Engineer: The target is the MoaD family protein from Methanoplanus, with this sequence: MKVEFQAFARYKDVFGPGGEVSLPDGTTIKGALLIFAEEKKSRETLFDGDEIRDDVLIMLNRQRVDAESADGIIPEDGDKIIIYPPVSGG

The starting minibinder is: SKIKLLEEMTLTPKEFEEFINKLKNEPGSEVEVFEIDDDAYVYSYIDSNGEGYTILVVEDGDKVRVEILQ

Modelled complex:
């Protein structure tokens, strides 16, 4: 399947502007994020061990996905996966 | 720490404009907006105490869905 991947703010420095990505059929959102991070040799940007970091904002199209739900959701062909980091004030 | 949903609202466009303007008018606050998809935005809000909030905004016809996250 093909999905659109987009990264914003400091994630854009790691992943670039994003684009269309081919994924194995049945890949979950969590699996997709792992593929994206491993391709950039930067797993730690999104993961703490085997778990998505608690502070990663994840969108599937226009719906927010909780990190703990990401392994139970399989995107469809043409879906958008968006990641946004936390806003840090200081 | 897990992203916390502090508040969820469905607003008219006028109510949304008033909400955002109140944040922008707070002395010492910082507000920045990024379009993440058609009719979907992230507002980065830092309050006068330096606390950061992510405000997810999705426009749907005459309604604006807002989630305030920290």
């Amino acid at each position: 399947m093909k999905v659109e991947f987009q990264a914003f703010a400091r994630y854009k420095d790691v992943f670039g502007p994003g684009g269309e990505v081919s994924l194995p059929d049945g890949t979950t959102i969590k699996g997709a994020l792992l593929i994206f991070a491993e391709e950039k040799k930067s797993r730690e940007t999104l993961f703490d061990g085997d778990e998505i970091r608690d502070d990663v904002l994840i969108m599937l199209n226009r719906q927010r996905v909780d990190a703990e739900s990401a392994d139970g959701i399989i995107p469809e062909d043409g879906d958008k996966i968006i990641i946004y980091p936390p806003v840090s004030g200081g | 720490s897990k992203i916390k949903l502090l508040e969820e609202m469905t607003l008219t466009p006028k109510e949304f404009e008033e909400f955002i303007n109140k944040l922008k008018n707070e002395p010492g606050s910082e507000v920045e907006v990024f379009e993440i998809d058609d009719d979907a935005y992230v507002y980065s809000y830092i309050d006068s105490n330096g606390e950061g909030y992510t405000i997810l905004v999705v426009e749907d016809g005459d309604k604006v869905r807002v989630e305030i996250l920290q």

Analyst: All the structures and binding outcomes here are computed predictions, and none has been measured.

Engineer: Binder L56, on strand 4, rests against target M59 and R64. How does L56H stack up against the starting design?

Analyst: Behind it in predicted binding, so the starting design remains the current lead. Histidine keeps the R64 contact and hydrogen-bonds to target Y84, but leaves M59, and contacts shift elsewhere. A polar ring probably cannot replace leucine's nonpolar fit against methionine.

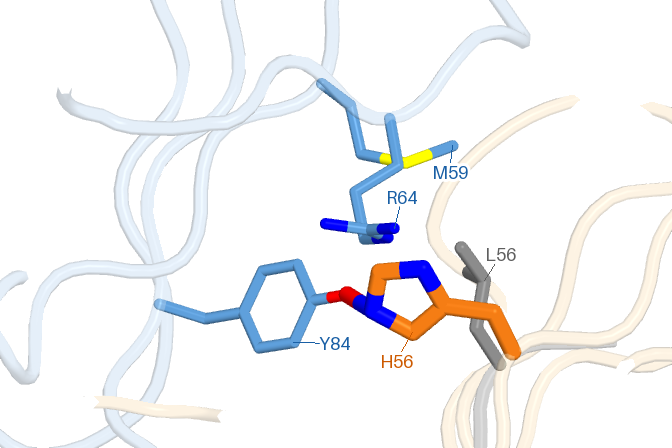
Binder L56H, with the old side chain in gray, the new one in orange, and target M59, R64 and Y84 in blue. Here and below, any dashes link polar atoms that lie close in one sampled model; only those that persist from model to model count as bonds in the text.

Engineer: Binder L69, on strand 5, lies against target R64. Does L69P sacrifice predicted binding strength?

Analyst: Yes, a great deal, and the variant cannot be placed reliably on the target. Proline lacks a backbone NH and suits strands poorly, so it may distort this one while removing leucine's contact.

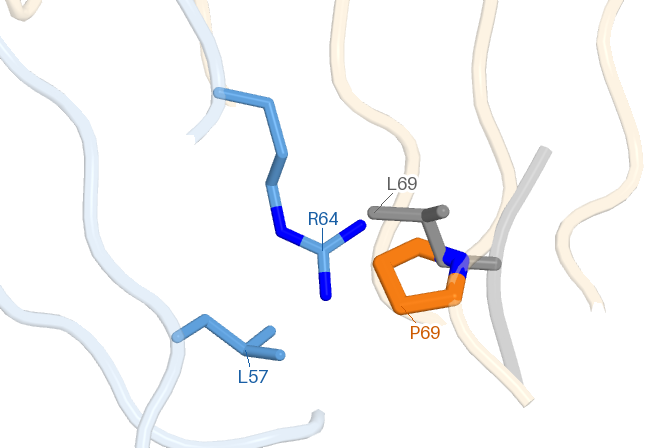
Binder L69P, with target L57 and R64.

Engineer: Binder loop residue I3 forms a backbone hydrogen bond with target D54 and touches D55, V56 and L57. Binder F34, on strand 2, meets target Y84. Is the design with I3L and F34V predicted to be the better binder?

Analyst: Yes, and it becomes the current lead. L3 keeps the D54 bond and the L57 contact. V34 touches both F8 and Y84 on the target, and binder I36 now reaches Y84 too. The smaller valine may let the strand settle against these aromatic rings, though neither mutation can be credited alone.

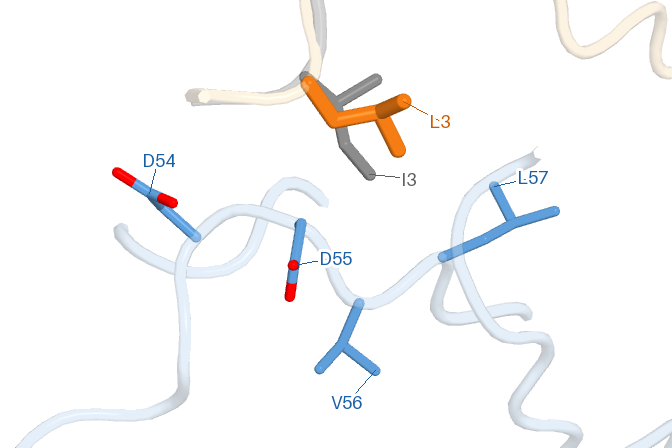
Binder I3L, with target D54, D55, V56 and L57.

Engineer: At the binder's N-terminus, S1 grazes target D54 and D55, while binder L69 contacts target R64. With S1H and L69Q, would modelled binding get stronger?

Analyst: No, it is predicted to weaken sharply, and no dependable bound arrangement emerges. Losing the nonpolar leucine is a plausible cause, given L69P, but the histidine could also contribute.

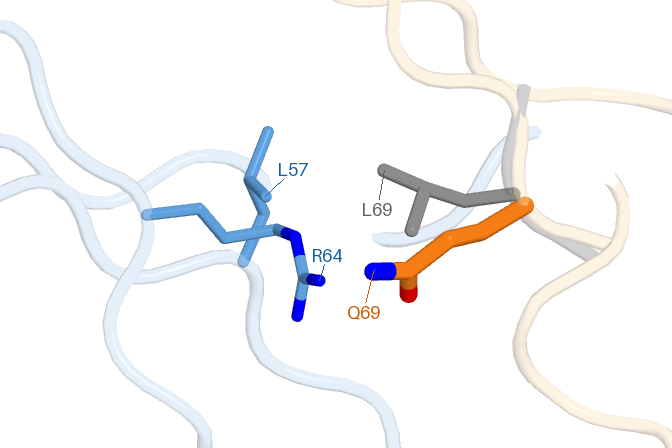
Binder L69Q, with the variant laid onto the earlier design's pose beside target L57 and R64.

Engineer: Binder R65, on strand 5, hydrogen-bonds to the backbone of target R62. How would you characterise the impact of R65Y together with S1T, at that lightly touching N-terminus?

Analyst: The modelled bound state is greatly destabilised. T1 only brushes target D55, and Y65 has no lasting contact. Binder D38 also loses its bond to R62, and binder V34 leaves target Y84. The lost bonds to R62 seem the likeliest cause, although this pair does not separate the mutations.

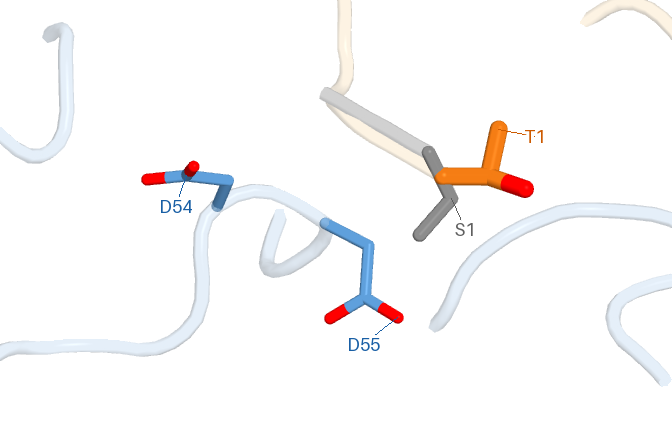
Binder S1T, with target D54 and D55.

Engineer: Binder D39 sits in a loop without any consistent target contact. Is it true that D39G would leave predicted binding unaffected?

Analyst: No, binding is expected to rise, and D39G joins the current lead. Glycine itself only skims target R62, but binder E59 gains a backbone hydrogen bond to that residue, and binder I46 touches target G89. Glycine's flexibility may help the loop and its neighbours settle around R62.

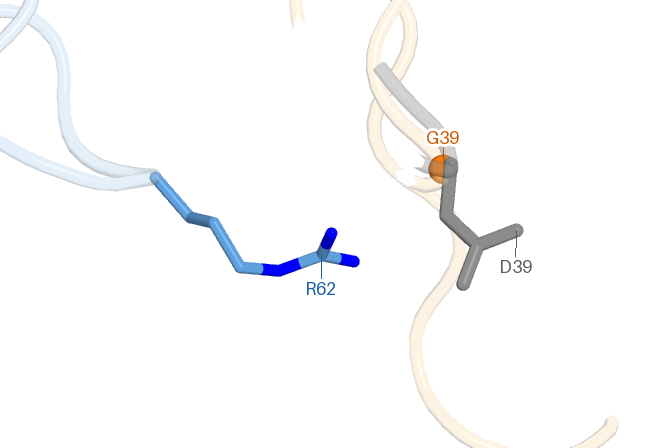
Binder D39G, with target R62.

Engineer: Binder G50, on strand 4, lightly touches target G89 and G90. How does G50P compare with the current lead?

Analyst: It falls behind in predicted binding. Proline has no persistent target contact, although binder R65 gains a bond to the backbone of target R62. The contacts explain little here, and the rigid ring may simply strain the strand.

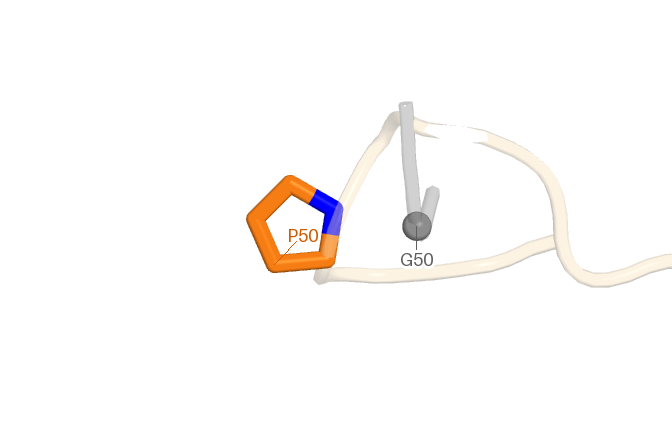
Binder G50P, with the old binder laid onto the new pose and no target residue close enough to draw.

Engineer: Binder L3 bonds to the backbone of target D54 and touches D55 and L57, while binder L69 meets target R64. Do L3I and L69F cost any predicted strength?

Analyst: Yes, computed binding weakens. F69 reaches target L57 as well as R64, but I3 retains only D55. Isoleucine made the D54 bond in the starting design, so its loss may reflect the combination, perhaps with the bulky phenylalanine displacing the binder's N-terminal loop.

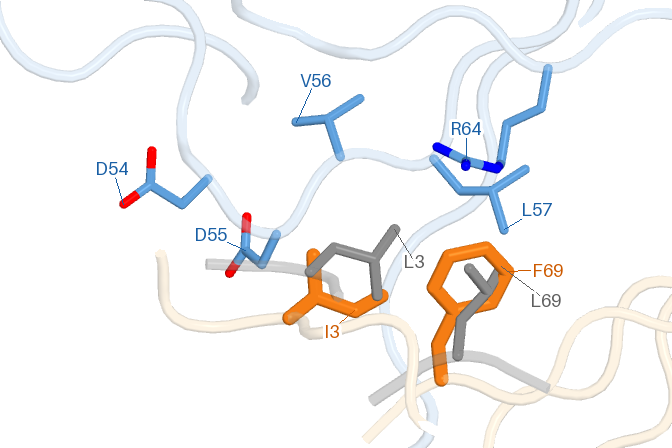
Binder L3I and L69F, with target D54, D55, V56, L57 and R64.

Engineer: Binder L5, on strand 1, just reaches target R64, and binder L56 sits against target M59 and R64. Are L5I and L56I predicted to make a better binder?

Analyst: No, a worse one is predicted. I5 contacts R64 more fully, and I56 adds target L57 to leucine's partners. However, binder I36 loses target Y84 and binder D37 loses target I82, among other shifts. Branching nearer the backbone may alter how the sheet sits, though either mutation could be responsible.

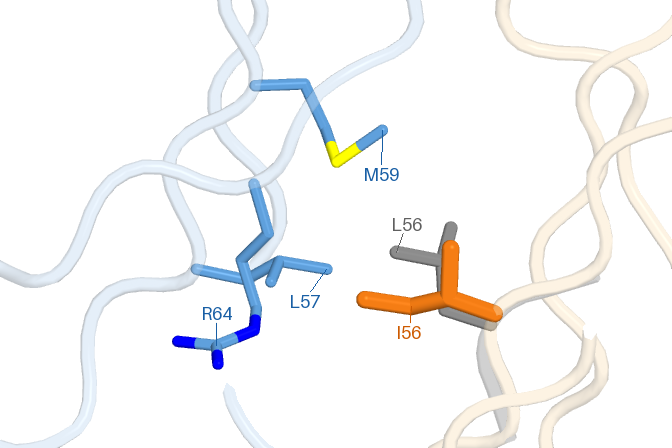
Binder L56I, with target L57, M59 and R64.

Engineer: On binder strand 4, G52 has glancing contact with target V87 and G89, and binder D60 with target R62. If the binder carried G52A and D60E, would its computed binding strengthen?

Analyst: Yes, it is predicted to strengthen, and both mutations enter the current lead. A52 nestles against V87, while E60 only brushes target Q63. Binder G39 and R65 gain hydrogen bonds to R62, although binder I46 leaves G89. Alanine's methyl group plausibly suits the nonpolar valine, but its share of the gain is unknown.

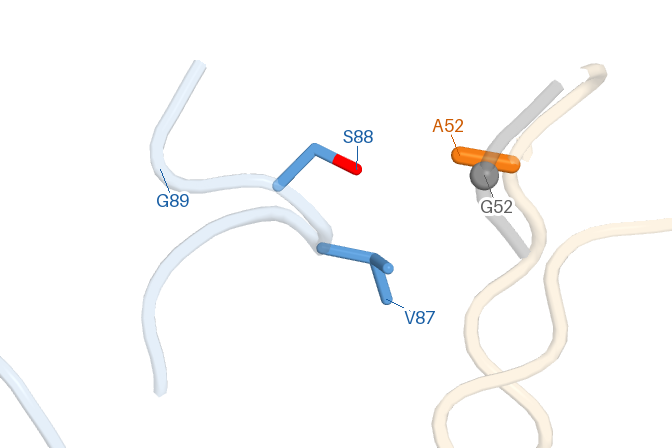
Binder G52A, with target V87, S88 and G89.

Engineer: Binder L56 still rests against target M59 and R64. What does L56Y do to the bound state?

Analyst: It strongly destabilises the predicted complex. Tyrosine keeps both partners and adds a hydrogen bond to the backbone of target R62, so the contacts do not explain the drop. Its large ring and polar tip may fit poorly in a space that suits leucine.

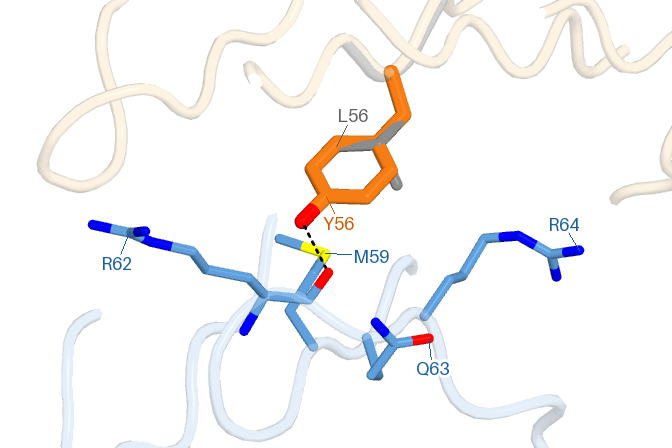
Binder L56Y, with target M59, R62, Q63 and R64.

Engineer: Binder R65 donates a hydrogen bond to the backbone of target R62. Would R65Y on its own leave modelled binding unchanged?

Analyst: No, predicted binding drops steeply. Tyrosine finds no stable partner, binder G39 loses its R62 bond, and binder V34 and D37 lose target Y84 and I82, respectively. Arginine's long, flexible side chain probably helps hold this region together. R65Y could therefore account for the earlier loss alongside S1T.

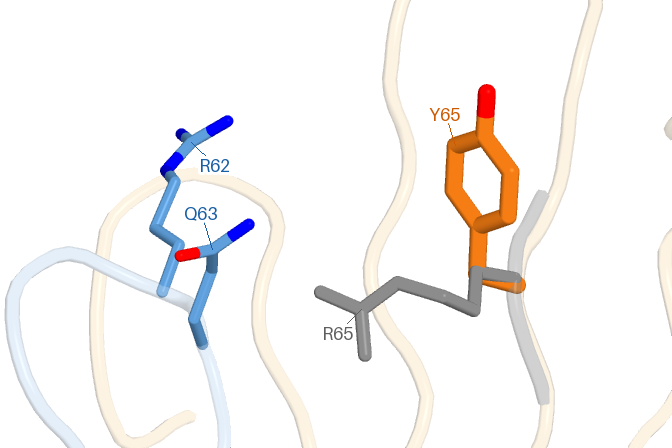
Binder R65Y, with target R62 and Q63.

Engineer: Binder G39 bonds through its backbone to target R62, and binder E67, on strand 5, forms a salt bridge with target R64. Where does a design with G39W and E67Q stand against the current lead?

Analyst: Far behind it in predicted binding. Tryptophan lies against target N61 and R62 without the backbone bond, and neutral glutamine hardly reaches R64. Binder D37 also loses its packing against target K80 and I82. Crowding the loop and removing the charge pair could both contribute.

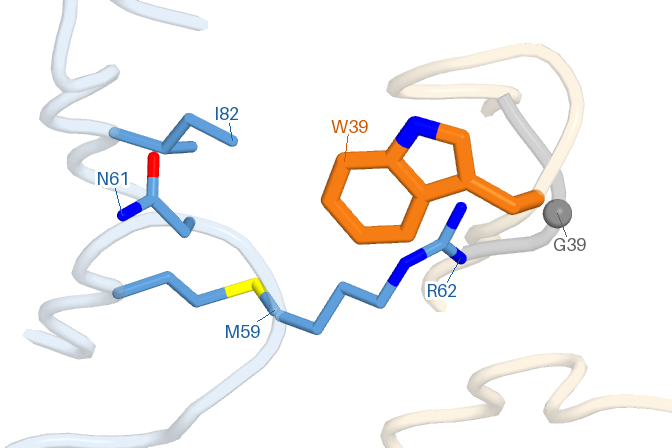
Binder G39W, with target M59, N61, R62 and I82.

Engineer: Binder P13, in helix 1, has no regular contact with the target. Does P13K give up any predicted binding strength?

Analyst: No, computed strength is about the same, and the current lead keeps proline. Lysine does not engage the target either, which probably explains the tolerance. Binder G39 loses its bond to target R62, so that bond alone seems dispensable.

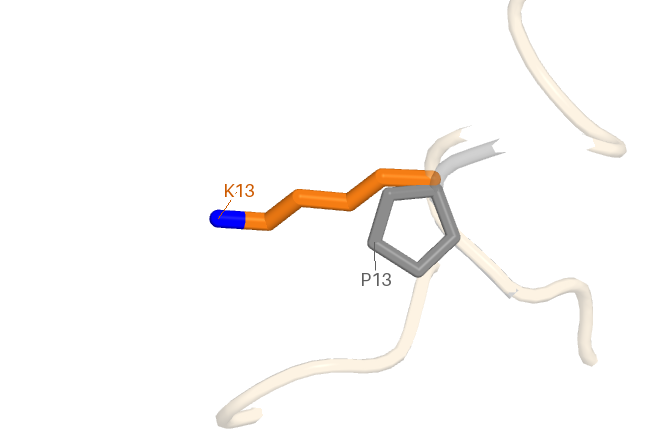
Binder P13K, with no target residue near enough to draw.

Engineer: Binder R65 bonds to the backbone of target R62, and binder L69 leans on target R64. Do R65K and L69R give a better predicted binder?

Analyst: No, the prediction is much worse. Lysine keeps the positive charge but loses the hydrogen bond. R69 still touches R64, bringing like charges together. Lysine's shorter reach and that repulsion are both plausible causes, and their effects cannot be separated here.

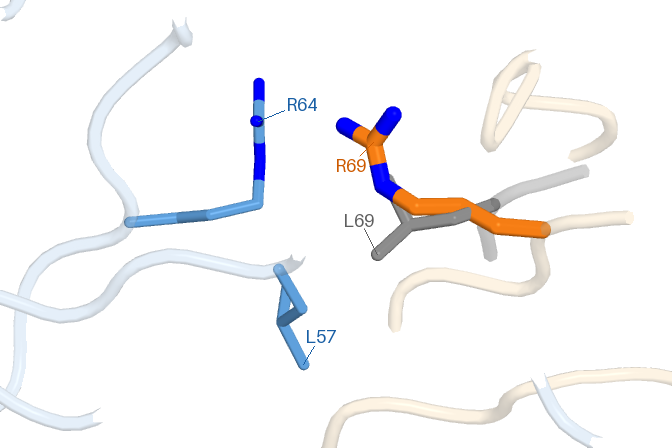
Binder L69R, with target L57 and R64.

Engineer: Binder V34 contacts target F8 and Y84, and binder L56 contacts target M59 and R64. Would V34I with L56N strengthen modelled binding?

Analyst: No, it is expected to weaken greatly. I34 leaves both aromatic rings and only grazes target V87. N56 trades leucine's partners for contact and a hydrogen bond with Y84, while binder L3 loses its bond to target D54. The resemblance to L56H suggests that a polar group here can shift the interface, though V34I may share the blame.

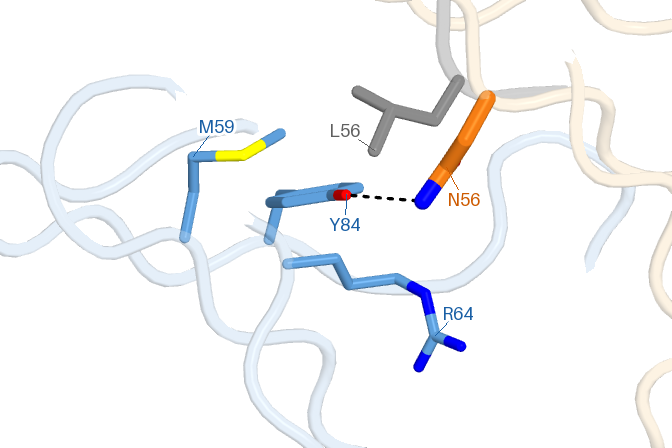
Binder L56N, with target M59, R64 and Y84.

Engineer: Which design comes out best overall?

Analyst: The one carrying I3L, F34V, D39G, G52A and D60E. It is predicted to bind far better than the start, with a confidently modelled interface. Its sequence is: SKLKLLEEMTLTPKEFEEFINKLKNEPGSEVEVVEIDDGAYVYSYIDSNGEAYTILVVEEGDKVRVEILQ

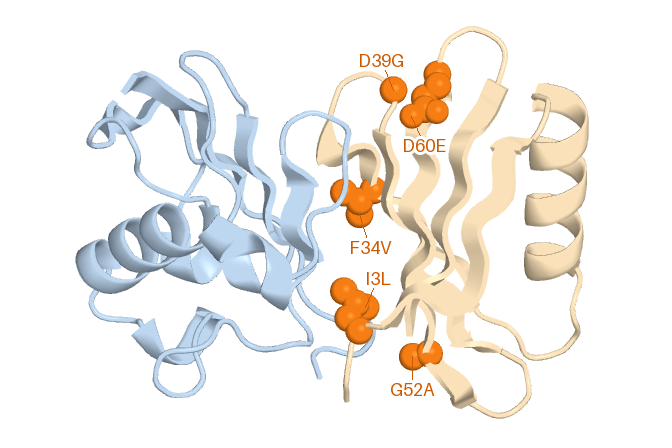
The whole final complex, with the target in pale blue, the binder in pale orange and the side chains that differ from the start as orange spheres.

Engineer: What does this target want from a binder?

Analyst: The predictions favor modestly sized nonpolar side chains on the binder's sheet. Binder V34 and I36 cover target F8 and Y84, binder A52 meets target V87, and binder L56 fits against target M59 and R64. Binder L69 also lies along R64. Every design replacing either leucine fares worse, though several carry a second mutation.

Around that patch, they favor specific polar partners. Acidic binder residues D37 and E67 pair with target K80 and R64, respectively, and binder L3 bonds backbone to backbone with target D54. Target R62 is held by binder R65 and the backbones of binder D38, G39 and E59, with arginine preferred at 65 and glycine at 39.

The predictions argue against polar or aromatic residues at binder position 56, proline at 50 or 69, and tyrosine at 65. Paired mutations also cast doubt on bulk at 39, losing the charge at 67 and placing a positive charge beside target R64. An added hydrogen bond or contact does not by itself mean stronger predicted binding, especially when the surrounding fit is disturbed.